# Editing a minibinder against a DUF4242 domain protein

The binder covers a surface made largely of loops, with neighbouring strand and helix residues, on a DUF4242 domain-containing protein from the Terrabacteria group. The surface mixes hydrophobic side chains with polar and charged ones.

Target sequence: MARYLVIHTPIELEDTSVQVPARMAELARFAGAEDANPRWLKTWSPDLSDDRIFSLWDAERGAEIERVLLRFDFSTHMRMEALRVWEWGPEEVLASDTNVSVTSTE

Starting binder, 66 residues in three helices: FLEEYEKYAKKLIEYGKKHNISPSRVYMKLIIFYGRIAPGHDAKEQYEKIKEVFEEIVEEMKRAQQ

Predicted structure:
Amino acid sequence: MARYLVIHTPIELEDTSVQVPARMAELARFAGAEDANPRWLKTWSPDLSDDRIFSLWDAERGAEIERVLLRFDFSTHMRMEALRVWEWGPEEVLASDTNVSVTSTE
Amino acid sequence: FLEEYEKYAKKLIEYGKKHNISPSRVYMKLIIFYGRIAPGHDAKEQYEKIKEVFEEIVEEMKRAQQ
């Protein structure tokens, strides 16, 4: 199981047909469940001037995320790129700093 | 909630068609629109939020055409 940052971008095709994305709640129930695999964790929408969307997933492979998005009809007008990531921040840094303060020059 | 979202989403689609905006970019705006209004818990607040966000998206689509 790995953590993925997924970047969703518009597909610049000549297809003029746009359908309302009506299956968001179905996606949330299916992929948002605690035992889901792959599991949708979170989505960020940037400022309205940006046409990208970012989501966070747990999955064994990025292809599995793509298959779920396809299954619920979220691939018709946007593509995805899944980046394997390792999350860290101040809490991890401060915990490491505490460990480093153990006397190594005894 | 879904019925009202779909009403305004269709308006965004029609705006995009009228002004020759890329279908995929309109689609991304529909997803963003959903995410901006879905967290509402009070029905009155949700309806007001839908109209507010819809207007913001229309204004952004106008700016993108310039």
């Amino acid at each position: 199981m790995a953590r993925y940052l997924v970047i969703h971008t518009p597909i610049e095709l000549e297809d003029t047909s746009v359908q309302v994305p009506a299956r968001m709640a179905e996606l949330a129930r299916f992929a948002g469940a605690e035992d889901a695999n792959p599991r949708w964790l979170k989505t960020w929408s940037p400022d309205l001037s940006d046409d990208r969307i970012f989501s966070l997933w747990d999955a064994e492979r990025g292809a599995e995320i793509e298959r779920v998005l396809l299954r619920f009809d979220f691939s018709t007008h946007m593509r995805m790129e899944a980046l394997r990531v390792w999350e860290w921040g101040p809490e991890e840094v401060l915990a490491s700093d505490t460990n480093v303060s153990v006397t190594s020059t005894e | 909630f879904l019925e009202e979202y779909e009403k305004y989403a269709k308006k965004l689609i029609e705006y995009g068609k009228k002004h020759n905006i890329s279908p995929s970019r309109v689609y991304m705006k529909l997803i963003i629109f959903y995410g901006r209004i879905a967290p509402g818990h009070d029905a009155k607040e949700q309806y007001e939020k839908i109209k507010e966000v819809f207007e913001e998206i229309v204004e952004e689509m106008k700016r993108a055409q310039q």

All structures and changes in binding here come from computation, with nothing measured. A script chooses the edits and applies them to the template, the best design so far. Edits always name binder residues, and edits made together share one outcome.

## Trial 1: I13V+S22D+M28P

Compared with the template, the binder carrying I13V+S22D+M28P shows a predicted loss of affinity. Binder M28, in helix 2, reaches target H8, T9, P10, D51, R52, I53 and M78, whereas proline keeps only P10, D51 and M78. Lost packing and proline's strain on a helix are likely causes. Binder V13 still meets target V18, and binder D22 makes no steady contact.

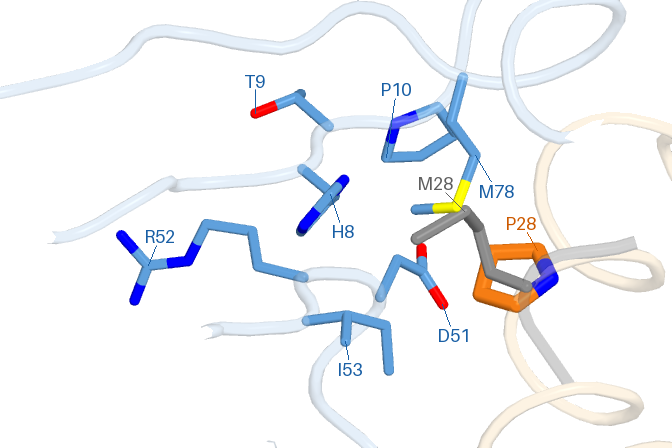
M28P, with the old side chain gray, the new one orange and target residues, including H8, P10, I53 and M78, blue. Throughout, dashed lines are the polar contacts of just the one model drawn; some don't hold up in repeat predictions, and the text doesn't count them.

## Trial 2: E6K+I13T+L30F

The E6K+I13T+L30F mutant looks like a large step backward in predicted binding. It has no reliable bound model. In the template, binder I13 and L30 rest on target V18 and P21, while binder E6 is peripheral. Threonine's polarity or phenylalanine's bulk may suit this hydrophobic loop poorly.

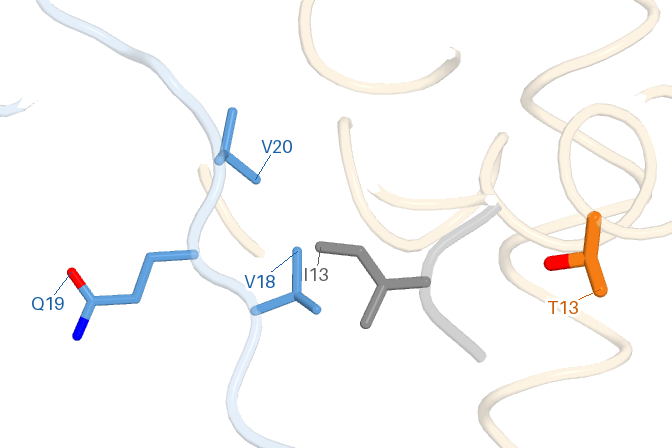
I13T near target V18, Q19 and V20, with the variant laid onto the template's pose.

## Trial 3: E6D+L30Y+I32F

E6D+L30Y+I32F renders the binder far less potent in the prediction. Binder Y30 adds target V20 to its P21 contact, and binder F32 trades target I53 for L48. Binder A9 and Y27 lose target V20 and V18, respectively, suggesting that the larger rings disturb the fit.

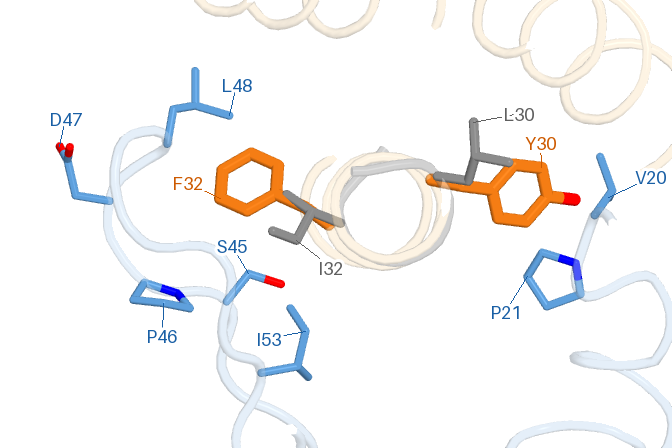
I32F and L30Y with target V20, P21, S45, L48 and I53.

## Trial 4: S24V+I32R+E56M

With S24V+I32R+E56M, the template is predicted to remain much the better binder. The variant finds no convincing pose. Valine removes the hydroxyl from binder S24, which hydrogen-bonds to the backbone of target I11 and H77. Arginine brings a possibly costly charge to where binder I32 meets target S45 and I53.

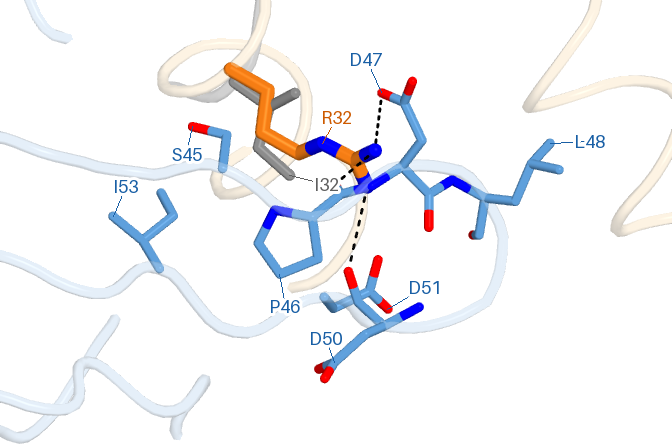
I32R with target S45, L48, D51 and I53.

## Trial 5: S24V+R25H

The binder carrying S24V+R25H shows lower computed affinity than the template. Binder V24 still touches target P10, I11 and H77, but without serine's hydrogen bonds. Binder H25 offers a hydrogen bond to target D51 in place of arginine's salt bridges to E12 and D51, probably a poor exchange on this acidic patch.

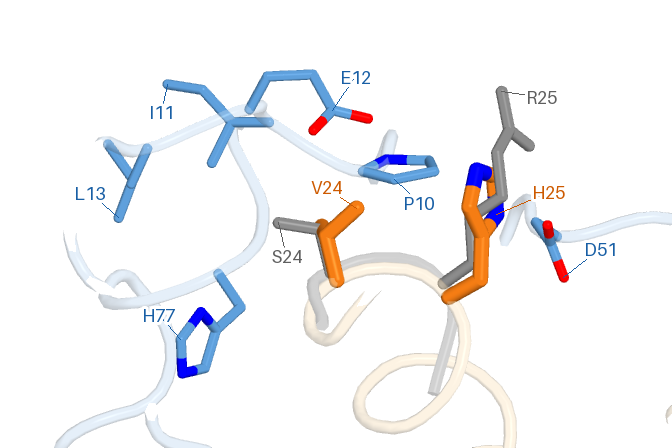
S24V and R25H with target P10, I11, E12, D51 and H77.

## Trial 6: I13Q+K29P+Y34F

The I13Q+K29P+Y34F mutant looks like a major setback in modelled binding. No dependable pose emerges. Proline cannot reproduce binder K29's salt bridge to target D51 or its hydrogen bond to the L48 backbone, and may bend helix 2. The other edits alter side chains resting on target V18 and M24.

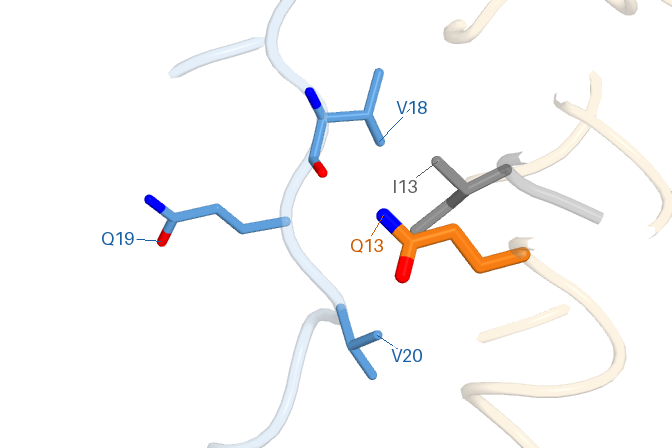
I13Q near target V18, Q19 and V20, with the variant superposed on the template's pose.

## Trial 7: Y15F+Y27F+K49F

Y15F+Y27F+K49F leaves predicted potency about where it was, and the template stays. Binder F27 retains tyrosine's contacts with target V18, P21, H77 and M78 and adds F74, so the ring seems to matter more than the hydroxyl. Binder positions 15 and 49 have little or no target contact.

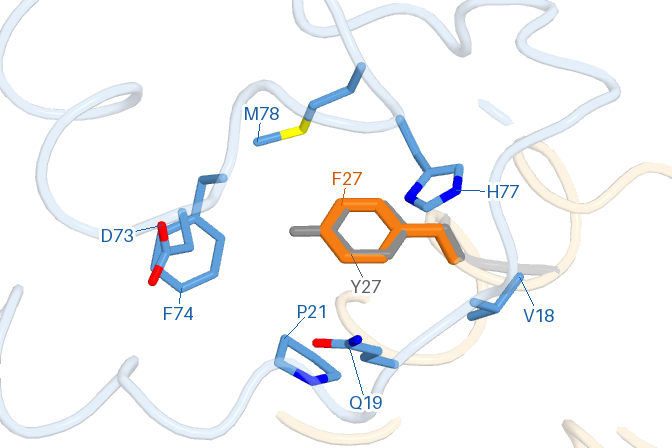
Y27F with target V18, P21, F74, H77 and M78.

## Trial 8: Y27E+K29R+L30M

Against Y27E+K29R+L30M, the template is expected to be the better binder. Binder E27 hydrogen-bonds to target H77 but gives up V18, P21 and M78, likely leaving hydrophobic surface poorly covered. Binder R29 keeps the salt bridge to target D51, and binder M30 spans target V20 and P21.

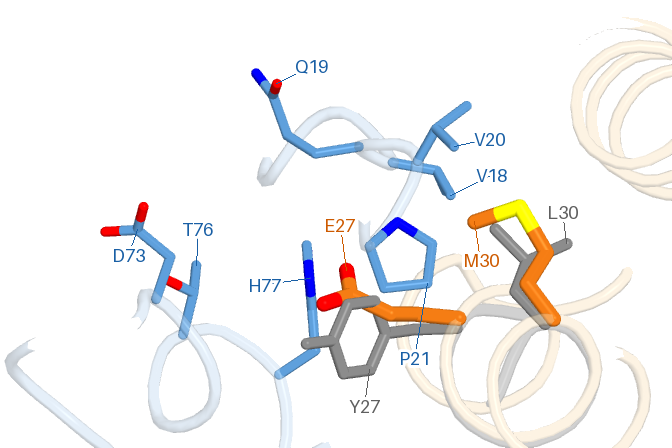
Y27E and L30M with target V18, V20, P21 and H77.

## Trial 9: S24E+Y27W+I31V

The binder carrying S24E+Y27W+I31V shows a steep drop in predicted affinity. Without a trustworthy pose, the cause is uncertain. Glutamate and tryptophan may crowd their sites, while valine shortens binder I31, which sits among target P21, M24, I53 and F74.

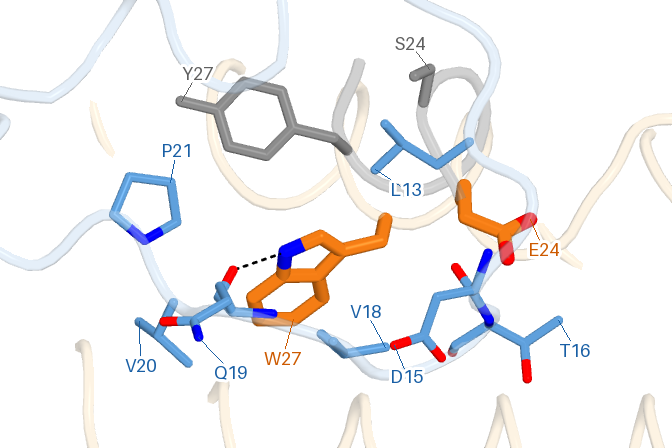
Y27W and S24E with target L13, T16, V18 and P21.

## Trial 10: P23K+Y27K+I31L

The P23K+Y27K+I31L mutant looks far weaker in the prediction. Binder K27 hydrogen-bonds to the target T76 backbone but, like glutamate, loses the ring's packing on V18, P21 and M78. Binder L31 swaps target M24 for M78, and binder K23 shifts from target T16 to E12, V18 and H77. The new contacts apparently cannot compensate.

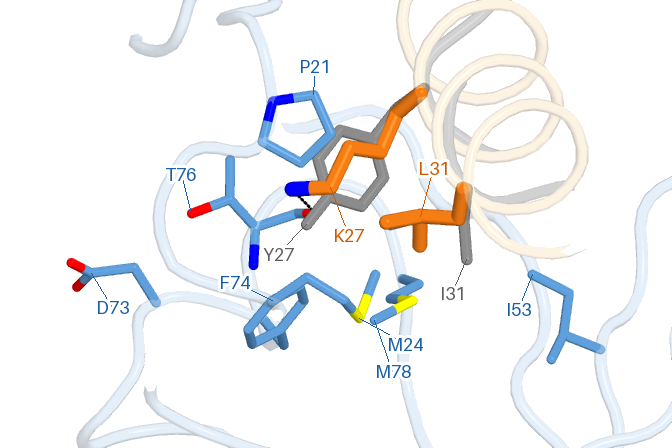
Y27K and I31L with target P21, M24, F74, T76 and M78.

## Trial 11: S24G+I32V+K49I

S24G+I32V+K49I makes the binder more potent in the prediction and becomes the template. Binder G24 only grazes target P10, I11 and H77, so serine's hydrogen bonds appear dispensable. Binder V32 keeps target S45 and I53, binder I49 makes no steady contact, and binder Y27 gains a hydrogen bond to the target D73 backbone. Smaller side chains may let helix 2 settle better.

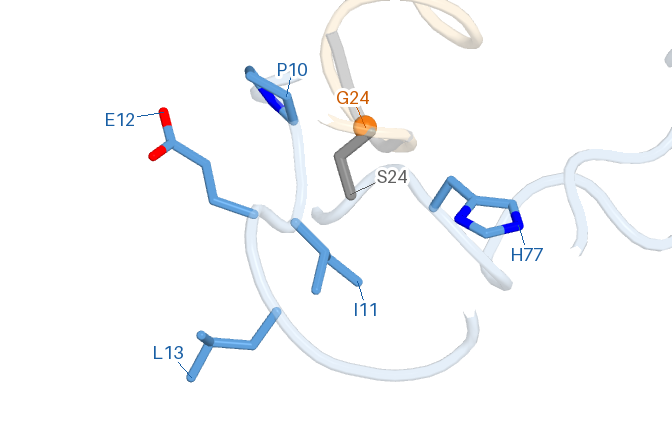
S24G with target P10, I11, E12 and H77.

## Trial 12: G24Y+I57L+E60T

With G24Y+I57L+E60T, the template is predicted to stay far ahead. The variant cannot be placed with confidence. Tyrosine may be too large for the space beside target P10, I11 and H77, though the helix 3 edits also change side chains that touch target L48.

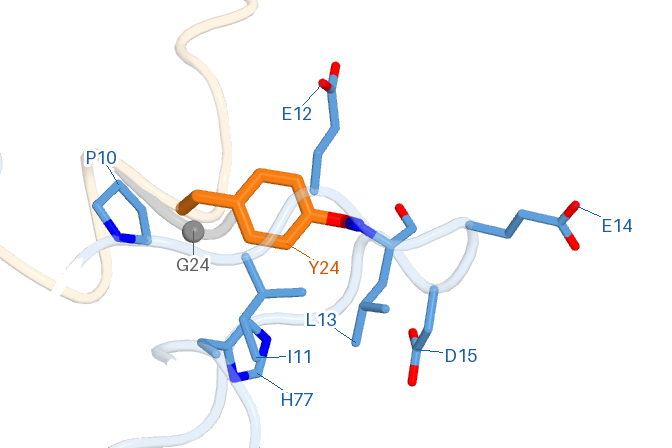
G24Y with target P10, I11, E12 and H77.

## Trial 13: L30F+E56H

The binder carrying L30F+E56H shows a large loss of computed affinity. As in trial 2, a design with L30F has no reliable pose. Binder E56 hardly reaches target L48, so suspicion falls on replacing the leucine against target P21 with a rigid ring.

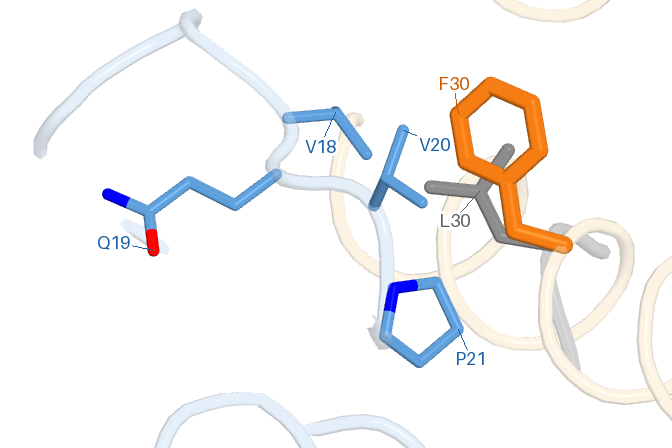
L30F with target V18, V20 and P21.

## Trial 14: F33L+P39M+E60V

The F33L+P39M+E60V mutant looks like a large improvement in predicted binding and becomes the template. None of the new side chains steadily touches the target, and binder position 60 loses target L48 and S49. Binder K29, I50 and V53 now pack against target L48, while binder I57 lets go. Repacking within the binder may be responsible, but the contacts single out no edit.

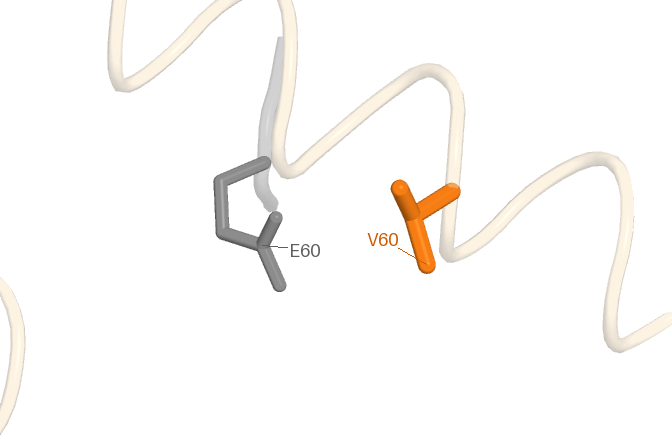
E60V, with the old binder laid onto the new pose and no target residue close enough to draw.

## Trial 15: L2W+I13F+Y27N

L2W+I13F+Y27N renders the binder less potent in the model. Binder N27 hydrogen-bonds to target H77 and the S17 and Q19 backbone, but loses P21 and M78. Binder W2 gains packing on target V20 and A22, while binder F13 loses V20. Again, polar bonds seem a poor substitute for the ring at position 27.

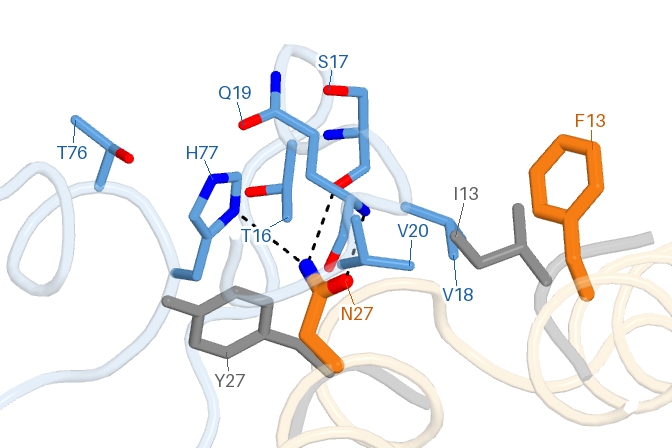
Y27N and I13F with target S17, V18, Q19, V20 and H77.

## Trial 16: G24Y+I50L

Against G24Y+I50L, the template is expected to bind much better. Binder Y24 packs on target P10, I11 and E12, and binder L50 retains target L48. The contacts alone do not explain the drop, although the recurrence with G24Y suggests that bulk here is costly.

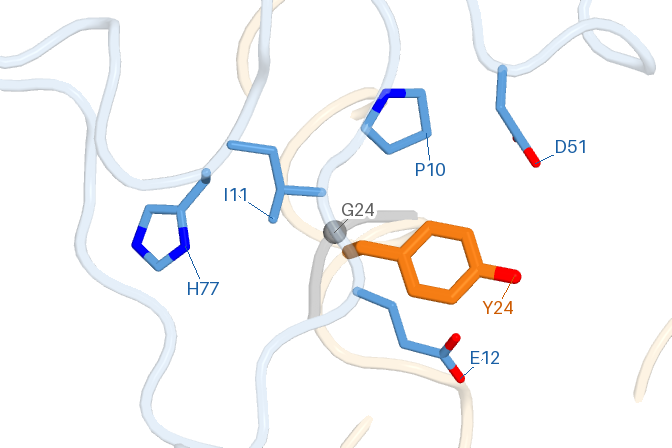
G24Y with target P10, I11, E12, D51 and H77.

## Trial 17: G24H+K29I+R36W

The binder carrying G24H+K29I+R36W shows sharply reduced predicted affinity. Binder H24 adds hydrogen bonds to target H77 and the L13 backbone, and binder W36 stays on target L48. Binder I29 forfeits lysine's salt bridge to target D51 and its bonds to the L48 and D50 backbone. That loss and crowding at position 24 are both plausible causes.

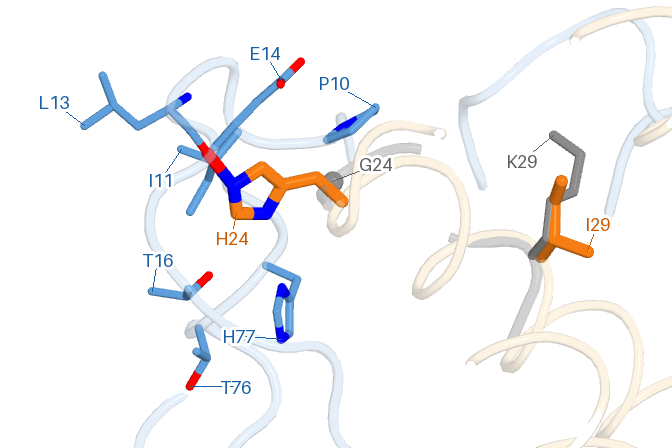
G24H and K29I with target P10, I11, L13 and H77.

## Trial 18: F1M+S22P

The F1M+S22P mutant looks like an improvement in computed binding and becomes the template. Neither position makes much target contact, but the backbone of binder G24 gains a hydrogen bond to target E12, and binder I13 reaches target Q19. Proline may stiffen the loop entering helix 2, though its effect is not isolated.

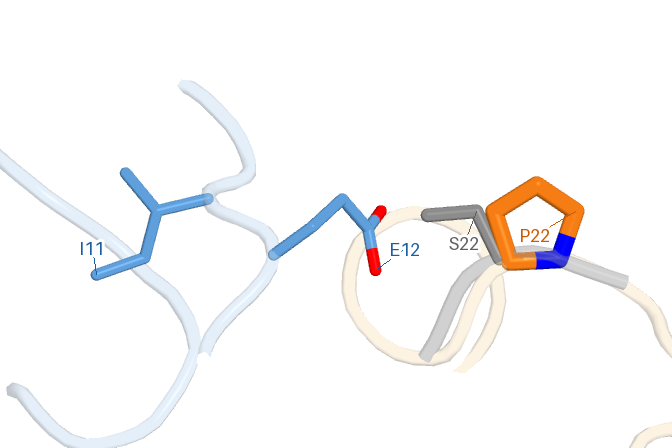
S22P beside target I11 and E12.

## Trial 19: Y5L+R25D+L30I

Y5L+R25D+L30I lowers predicted potency, so the template stays. Binder D25 replaces the salt bridge to target D51 with a nearby like charge, which probably repels it. Binder L5 loses tyrosine's packing on target V20 and P21, while binder I30 keeps P21.

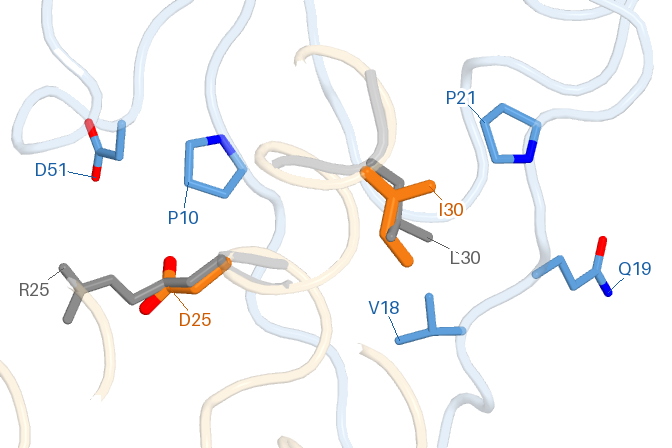
R25D and L30I with target P10, V18, P21 and D51.

## The best design

The best design comes from trial 18 and carries F1M+S22P+S24G+I32V+F33L+P39M+K49I+E60V. It is predicted to bind far better than the start, with a confidently modelled interface.

Final sequence: MLEEYEKYAKKLIEYGKKHNIPPGRVYMKLIVLYGRIAMGHDAKEQYEIIKEVFEEIVEVMKRAQQ

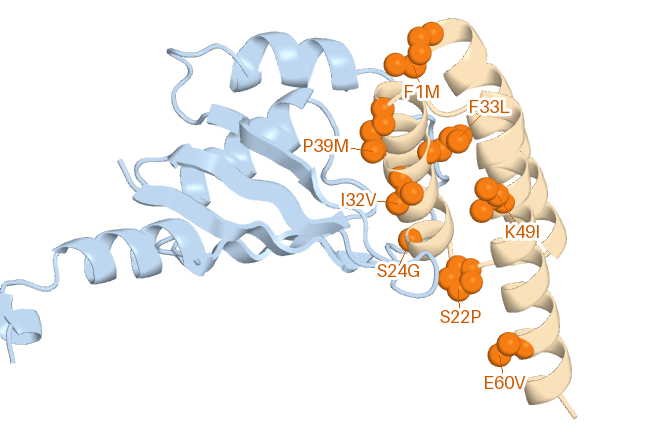
The final complex, with the target pale blue, the binder pale orange and side chains that differ from the start as orange spheres.

## What the target wants

The predictions favor an interface centred on binder helix 2, though grouped edits make each preference an inference. Binder M28 reaches across target H8, P10, I53 and M78. Position 27 suits tyrosine or phenylalanine against target V18, P21, H77 and M78. Binder L30, I31 and V32 supply moderately sized aliphatic packing on target P21, M24 and I53. Positive charge at binder positions 25 and 29 complements target D51, and position 24 does best when very small.

At the edges, the models favor hydrophobic cover: binder Y5, A9 and I13 on the target's V18 to P21 loop, and binder I50 and V53 on target L48. Positions with little direct contact are also worth varying, since they feature in every predicted gain.

The predictions disfavor anything larger than serine at binder position 24, acid at 25, charged or small polar residues at 27, proline at 28 or 29, and aromatic rings at 30 or 32. Extra hydrogen bonds do not appear to repay lost hydrophobic packing or crowding.